# Minibinder mutations against a Cys-tRNA(Pro)/Cys-tRNA(Cys) deacylase

The target was a Cys-tRNA(Pro)/Cys-tRNA(Cys) deacylase from Micrococcaceae, a type of enzyme that removes cysteine from charged tRNA.

Target sequence: MSTAARTASPALQLLLETGIWHRVYTYDHKVSDQGFGYEAAEKLQIAPERIYKTLLVESSERELANAVVAVADMLNLKRLAAALGTKRVEMANPNVAQQKTGYVLGGISPLGQKTQLPIVVDASVEPHDTIWISGGRRGLSIEIRADDFLRITSATVADISR

Starting minibinder, 85 residues: SEFRKERKKLKSQLVKAVQNDDEDKAREVLKKIKKLFKENRNDEYLIRLIEKALNEKDSKKLKKLAEEVIAYLIERYDKVEEEDD

Predicted structure:
């Protein structure tokens, strides 16, 4: 109980308030070459195809959006722009992304963000029963049912990887 | 591309310097990363972050800033398919 309170985040608070099934995973984050998602995959022994990273982009109209893609894959900005109906997108300024979401780079959760922003989830999510996402800080991951994730985020599903 | 290869090489060197608590090596590599990006990309955020790290005198704060440089390189450049290749 006190351990759960110490791991609280806006994402976890949202899941607790809505009663959505989830599991919380933690690990000791350390700097490495692999990046945050592959570290999680290794330390939690989860396939990198089942772990989803959340990246903030900015459209040519200066609007922010979330792109959610498997750690195993790379975000394709051209396909994301098409899915958003905009001419082009670029990675968001990290200061703006952190201010708008309330999270830090490398630990951004698509859940419980400070500002409500569009979310596009890569189509690779569809065959999965559960997926892992950031819990809102480095070293904190949440397992959630994919259908619950899509429902609570009202995400657009599109082919935005590779 | 030559930029991508050099970026990844320098990132790996910075990771090793941070892991080894080698402050002098970390500063050396940060300077090289700054030069690479000034010559090849207009990434003002990264350049300012590196300059902040290079101006930092406290070893613990320098280490944290170097870790943020690494995180940024991974998240901005290693996980996103680049448009101009």
């Amino acid at each position: 109980m006190s351990t759960a309170a110490r791991t609280a985040s806006p994402a976890l608070q949202l899941l607790l308030e809505t009663g959505i099934w989830h599991r919380v995973y933690t690990y000791d984050h350390k700097v490495s070459d692999q990046g945050f998602g592959y570290e999680a995959a290794e330390k939690l022994q989860i396939a990198p195809e089942r772990i989803y990273k959340t990246l903030l982009v900015e459209s040519s109209e200066r609007e922010l959006a979330n792109a959610v893609v498997a750690v195993a894959d790379m975000l394709n900005l051209k396909r994301l722009a098409a899915a958003l109906g905009t001419k082009r997108v670029e990675m968001a300024n990290p200061n703006v992304a952190q201010q708008k979401t309330g999270y830090v780079l490398g630990g951004i959760s698509p859940l419980g963000q400070k500002t409500q922003l569009p979310i596009v989830v890569d189509a690779s999510v569809e065959p999965h029963d559960t997926i892992w996402i950031s819990g809102g800080r480095r070293g904190l991951s949440i397992e959630i049912r994919a259908d619950d994730f899509l429902r609570i985020t009202s995400a657009t599903v599109a082919d935005i990887s590779r | 591309s030559e930029f991508r290869k050099e970026r990844k090489k320098l990132k790996s060197q910075l990771v090793k310097a941070v892991q080894n608590d080698d402050e002098d090596k970390a500063r050396e590599v940060l300077k090289k990363i700054k030069k690479l990006f000034k010559e090849n990309r207009n990434d003002e955020y990264l350049i300012r972050l590196i300059e902040k790290a290079l101006n930092e005198k406290d070893s613990k704060k320098l280490k944290k800033l170097a870790e943020e440089v690494i995180a940024y390189l991974i998240e901005r450049y290693d996980k996103v398919e680049e448009e101009d290749d």

The site included the target's V31–F36 stretch, strand residues K53 and M91, the L75–L77 segment, and P94, N95, L105 and R138. The binder's helix 1 lay against target residues V31–D33, and helix 3 reached P94 and N95. Helix 4 and the tail after it covered the rest.

All structures and outcomes here were computed, and none was measured in an assay. Each trial mutated the parent sequence, meaning the best design up to that point.

## Trial 1: A71P, Y72W and E81D

Predicted binding by the A71P, Y72W and E81D variant fell far behind that of the parent sequence, which was kept. In the parent, the binder's A71 rested on target F36, Y72 lay against target P94 and L105, and E81 hydrogen-bonded to target L75 and N76. The variant could not be placed reliably on the target. Proline lacks a backbone NH and may have disrupted helix 4, but the three mutations were not tested separately.

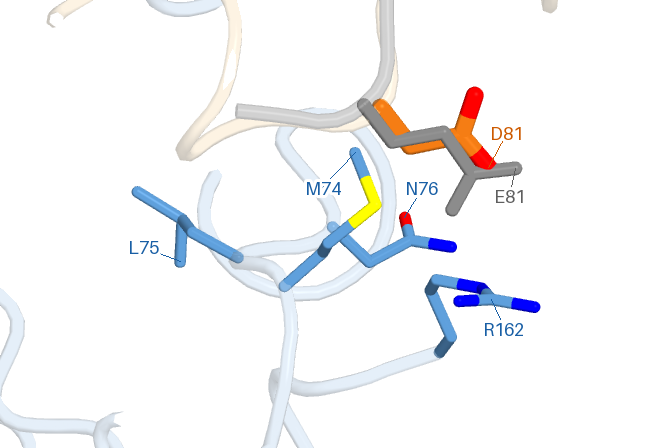
E81D near target M74, L75, N76 and R162, with the old side chain in gray, the new one in orange and target residues in blue. Only one of the repeated predictions is pictured each time, with dashes for its possible hydrogen bonds; the text follows the consensus of the predictions, so the two can differ.

## Trial 2: E81K

E81K gave a binder predicted to be on par with the parent sequence and was not adopted. In the binder's tail, lysine gave up glutamate's hydrogen bond to target N76 and leaned on target M74, while the backbone bond to target L75 persisted. The tolerated charge reversal suggested that this position did not need an acid.

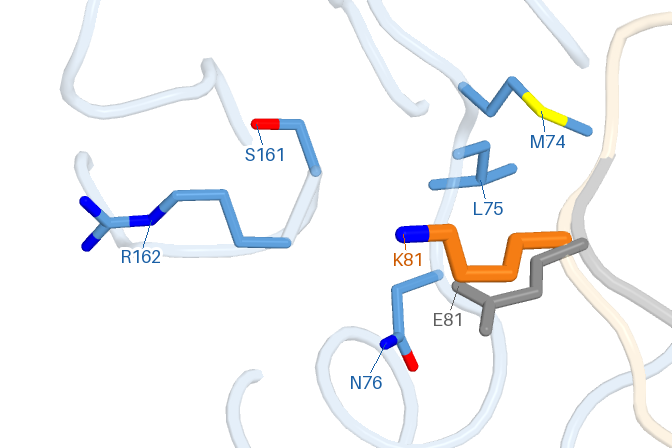
E81K beside target M74, L75, N76, S161 and R162.

## Trial 3: K11I

K11I, in helix 1, left modelled binding essentially unchanged, so the parent sequence stayed. Lysine had formed a salt bridge with target D33 and a hydrogen bond to its backbone, whereas isoleucine only grazed it. Meanwhile, binder I74 met target D33, and binder K79 bonded to the backbone of target Q34. Either the salt bridge contributed little or these gains offset its loss.

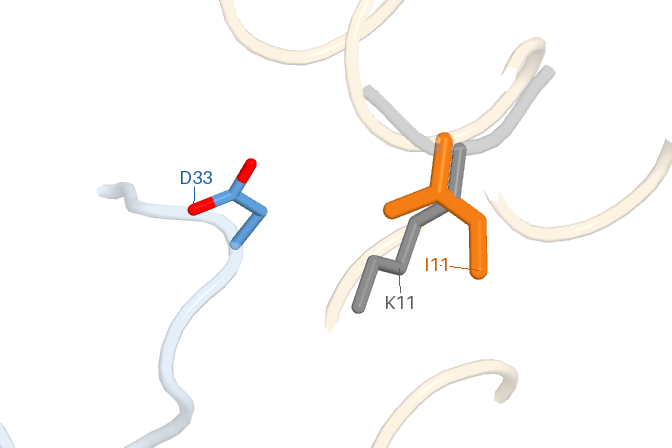
K11I next to target D33.

## Trial 4: R76Y

R76Y appeared to help predicted binding, and the variant became the parent sequence. From helix 4, arginine had touched only target M91. Tyrosine lay against target M91, A92, P94 and L105 and hydrogen-bonded to the A92 backbone. An aromatic ring with a polar tip probably suited this nonpolar patch and its accessible backbone, enough to outweigh binder K79 losing contact with target K53.

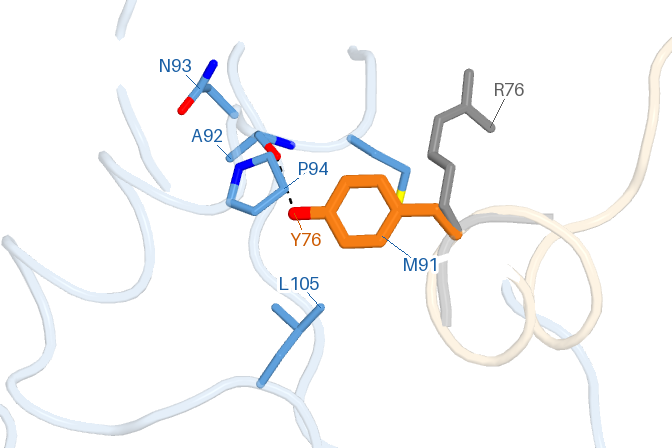
R76Y among target M91, A92, N93, P94 and L105.

## Trial 5: E81V

Relative to the parent sequence, E81V strengthened the computed interaction and was carried forward. Glutamate had hydrogen-bonded to target N76 and touched target R162. Valine nestled against target M74, N76 and R162, keeping the backbone bond to target L75 and adding one to L77. Binder K79 also regained contact with target K53.

Since lysine had made no difference here, simply removing the negative charge seemed an insufficient explanation. Valine is nonpolar and favors an extended backbone, which may have helped the tail pair with the target's main chain.

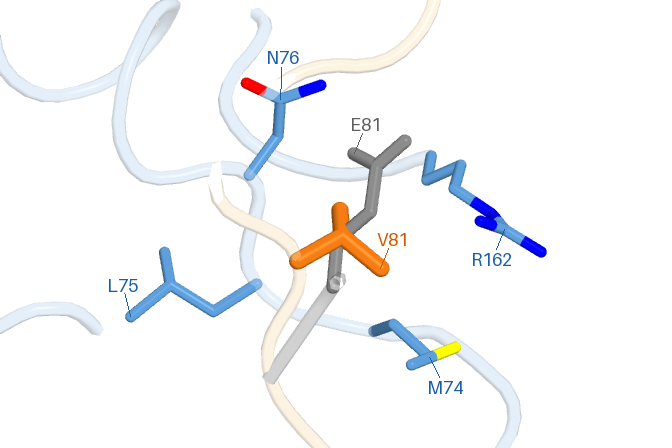
E81V against target M74, L75, N76 and R162.

## Trial 6: K79D

Predicted binding by the K79D variant surpassed that of the parent sequence, which it replaced. At the end of helix 4, lysine had put a positive charge beside target K53. Aspartate formed a salt bridge with K53 and preserved the backbone bond to target L75. Turning likely repulsion into attraction was the simplest explanation. Binder E75 also gained contact with target L55 and a hydrogen bond to the G106 backbone, while binder V18 slipped off target V31.

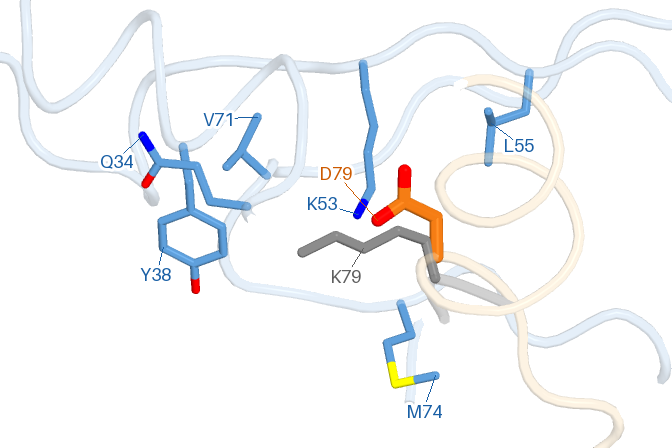
K79D with target K53 and nearby Q34, Y38, L55, V71 and M74.

## Trial 7: A71V, V81W and E82D

A71V, V81W and E82D together gave a binder predicted to be tighter than the parent sequence, and all three were carried forward. In helix 4, V71 kept alanine's contact with target F36 and also reached target L105. In the tail, W81 covered target M74, N76 and R162 as valine had, retaining the backbone bond to target L75 but not to L77.

Binder E82 had only brushed target N76, L77 and K78, and D82 made no lasting contact. Its neighbor E83 gained a salt bridge to target K78. Fuller nonpolar packing and the new charge pair were both plausible contributors, but no single mutation could be credited.

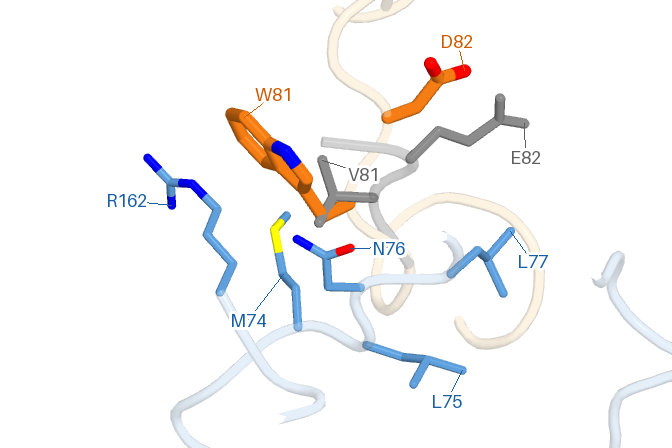
V81W and E82D near target M74, L75, N76, L77 and R162.

## Trial 8: Y76R

Y76R hurt modelled binding, and the parent sequence kept its tyrosine. The restored arginine touched only target M91, losing the contacts with A92, P94 and L105 and the hydrogen bond to the A92 backbone. Binder E75 picked up target L105, apparently without compensating. This reversal of trial 4 supported the value of tyrosine in a second sequence background.

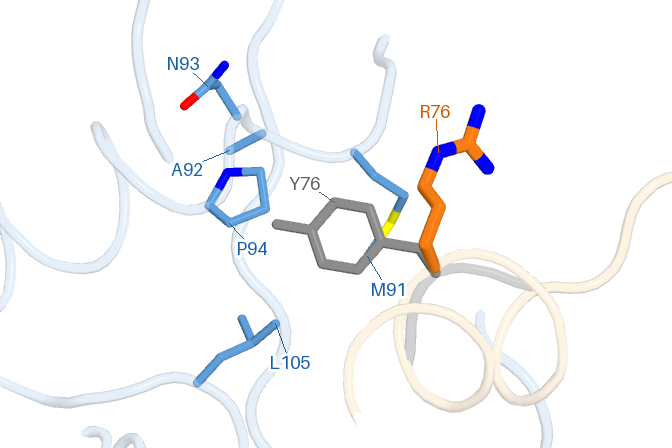
Y76R facing target M91, A92, N93, P94 and L105.

## Trial 9: Y45W

Y45W seemed to do little to predicted binding and was not retained. Both tyrosine and tryptophan rested on target P94 from the binder's helix 3. Aromatic faces commonly stack on proline, and the larger ring found no additional partner.

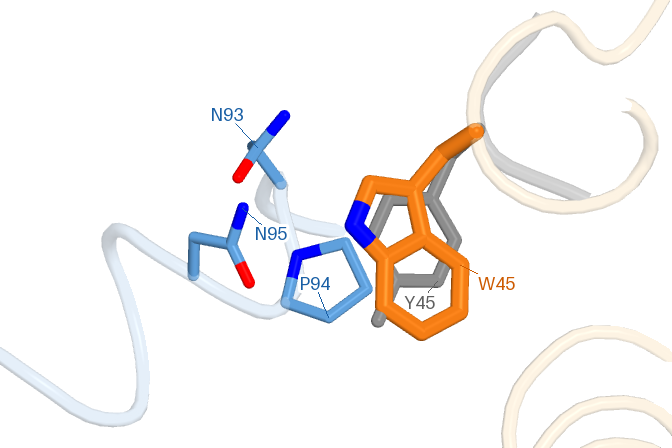
Y45W beside target N93, P94 and N95.

## Trial 10: Y45M, E75K and E83L

Relative to the parent sequence, Y45M, E75K and E83L weakened the computed interaction, and the set was dropped. Binder M45 kept the contact with target P94 and added N93. In helix 4, K75 touched target L55 and L105 but lacked glutamate's hydrogen bond to the G106 backbone. In the tail, L83 lost the salt bridge to target K78 and found no stable partner. Binder D79 gained contact with target L55.

The lost polar interactions may have outweighed the added packing, although the cost could not be assigned to one mutation.

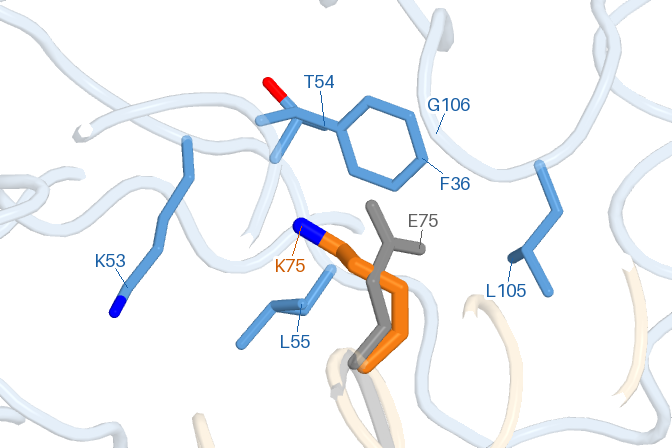
E75K among target F36, K53, T54, L55, L105 and G106.

## Trial 11: I74V, V80I and W81F

Predicted binding by the I74V, V80I and W81F variant resembled that of the parent sequence, which stayed in place. Shortening I74 in helix 4 left only a glancing contact with target G35. In the tail, I80 added target L75 to valine's contacts with L77 and M91. F81 matched tryptophan, lying against target M74, N76 and R162 with the backbone bond to L75 intact. These conservative swaps may each have been neutral, or small gains and losses may have cancelled.

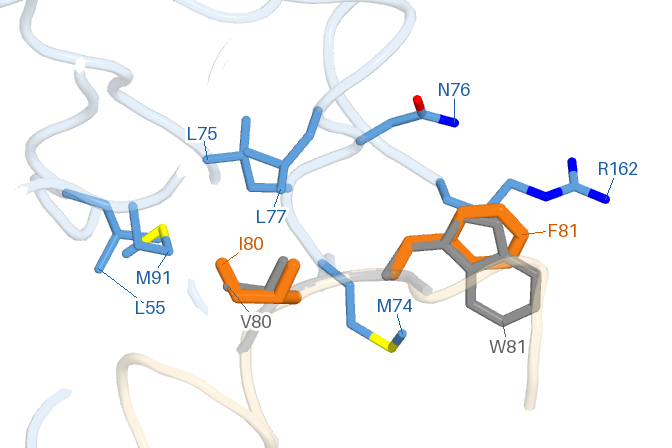
W81F and V80I with target L55, M74, L75, N76, L77, M91 and R162.

## Trial 12: S12Y

S12Y gave a binder expected to hold about as well as the parent sequence and was set aside. In helix 1, serine had hydrogen-bonded to target D33, and tyrosine lay against that residue instead. The hydrogen bond appeared replaceable, perhaps because water competes for such bonds on a polar loop.

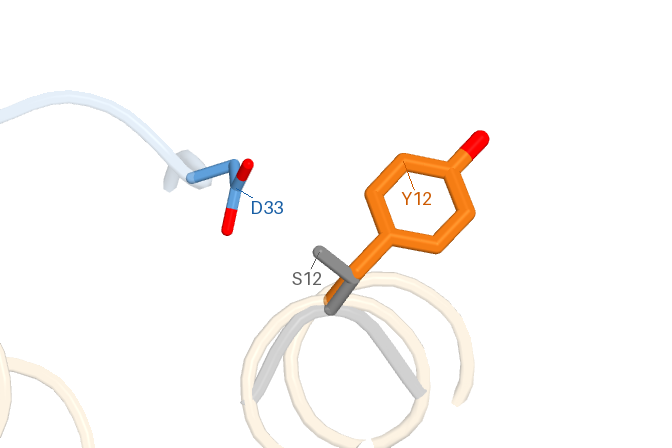
S12Y next to target D33.

## Trial 13: E75Q

E75Q did not appreciably change modelled binding, so the parent sequence kept glutamate. From helix 4, glutamine preserved both the contact with target L55 and the hydrogen bond to the G106 backbone. The two side chains have similar reach and can both accept a hydrogen bond, which suggested that these properties mattered more than charge. The lysine in trial 10 could not act as such an acceptor.

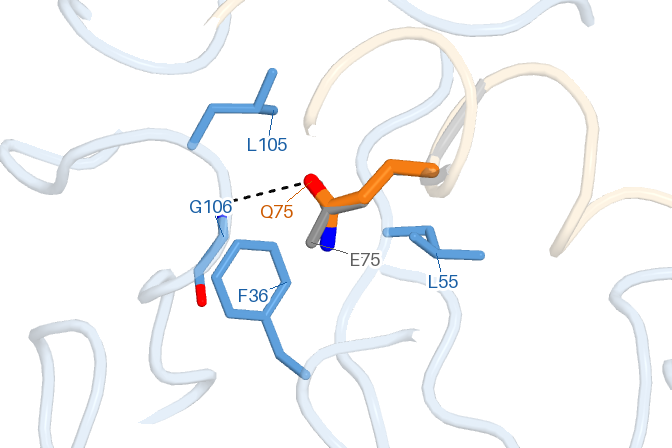
E75Q near target F36, L55, L105 and G106.

## Trial 14: S12R

S12R seemed to have no real effect on predicted binding and was not carried forward. Arginine replaced serine's hydrogen bond to target D33 with simple packing. Despite the opposite charges, no salt bridge appeared in the model, so placing a basic residue near this aspartate was not enough to pair them.

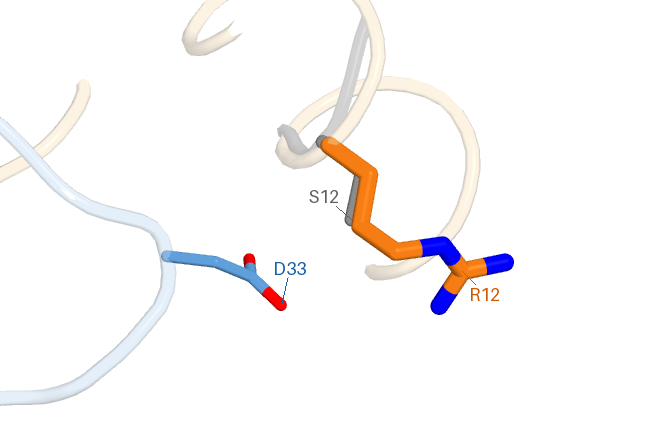
S12R beside target D33.

## Trial 15: S12N

Relative to the parent sequence, S12N made the computed interaction neither stronger nor weaker, and serine remained. Asparagine lost the hydrogen bond and scarcely reached target D33, and binder K11 also lost its salt bridge to that residue. Together with K11I, this suggested that the polar contacts to target D33 contributed little.

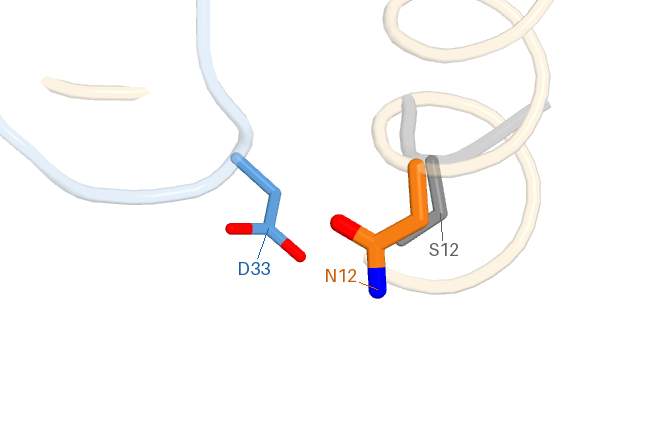
S12N near target D33.

## Trial 16: V71T, E75K and Y76E

Predicted binding by the V71T, E75K and Y76E variant trailed that of the parent sequence by a wide margin, and the parent was kept. No dependable arrangement of the complex emerged, so any explanation rested on the parent's contacts along helix 4.

V71T brought a hydroxyl to the position facing target F36 and L105. E75K removed the side chain that had bonded to the target's G106 backbone. Y76E put an acid where a ring had covered target M91, A92, P94 and L105. Trial 8 made the loss of tyrosine a likely contributor, but the share of each mutation remained unknown.

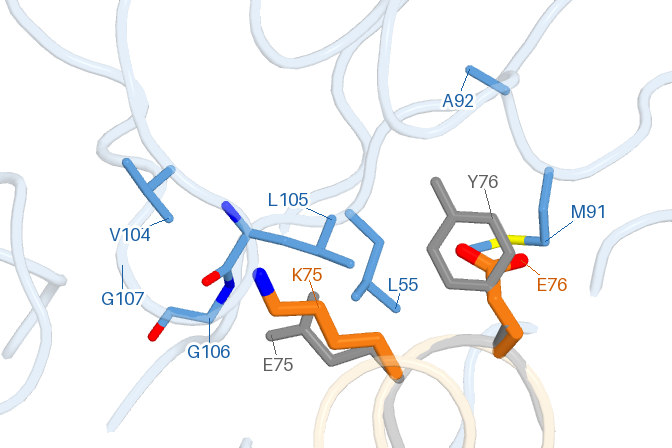
Y76E and E75K, with the variant laid onto the parent's pose, near target L55, M91, A92, V104, L105, G106 and G107.

## Trial 17: S12F

S12F gave a binder predicted to be level with the parent sequence and was not adopted. Phenylalanine rested against target D33 in place of serine's hydrogen bond, much as tyrosine had. Aromatic, basic and small polar residues had now all performed alike at binder position 12.

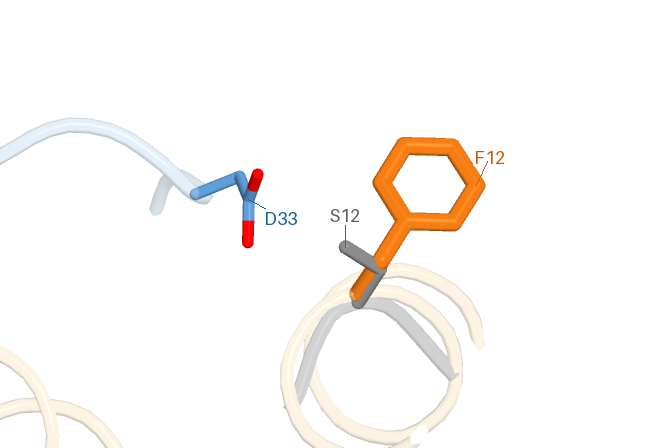
S12F against target D33.

## The resulting design

The best design overall came from trial 7 and differed from the start by A71V, R76Y, K79D, E81W and E82D. Its predicted binding was far better than that of the starting design, and its interface was modelled with confidence.

Final sequence: SEFRKERKKLKSQLVKAVQNDDEDKAREVLKKIKKLFKENRNDEYLIRLIEKALNEKDSKKLKKLAEEVIVYLIEYYDDVWDEDD

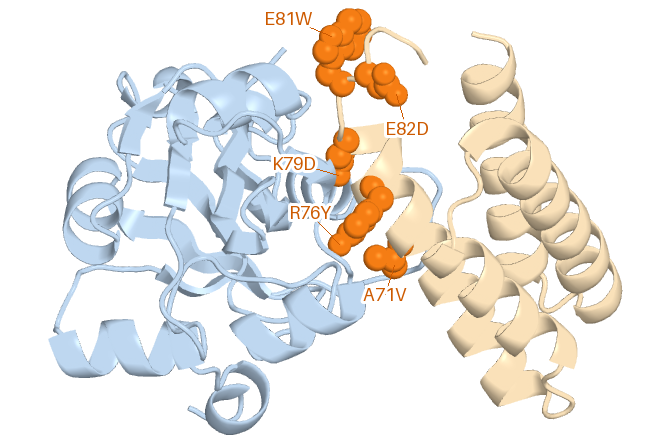
The final complex, with the target in pale blue, the binder in pale orange and side chains that differ from the start as orange spheres.

## What the predictions favored at this site

The predictions favored an interface carried by helix 4 and the tail. The clearest preferences were tyrosine at binder position 76, covering the target's M91, A92, P94 and L105 patch, and aspartate at 79, paired with target K53. Position 81 favored a nonpolar side chain against target M74, N76 and R162, with its backbone bonded to target L75. Valine helped there on its own, while tryptophan and phenylalanine were tested only in combinations.

Less direct evidence supported valine at binder position 71 against target F36 and L105, an aliphatic residue at 80 against target L77 and M91, and an acid at 83 near target K78. Glutamate and glutamine served equally at 75, as did tyrosine and tryptophan at 45. Positions 11 and 12 tolerated every substitution tried, but none brought a predicted gain.

The predictions argued against arginine at binder position 76 and lysine at 79. Proline or threonine at 71, lysine at 75 and glutamate at 76 also warranted caution on chemical grounds, although each appeared only alongside other mutations in variants predicted to bind less well.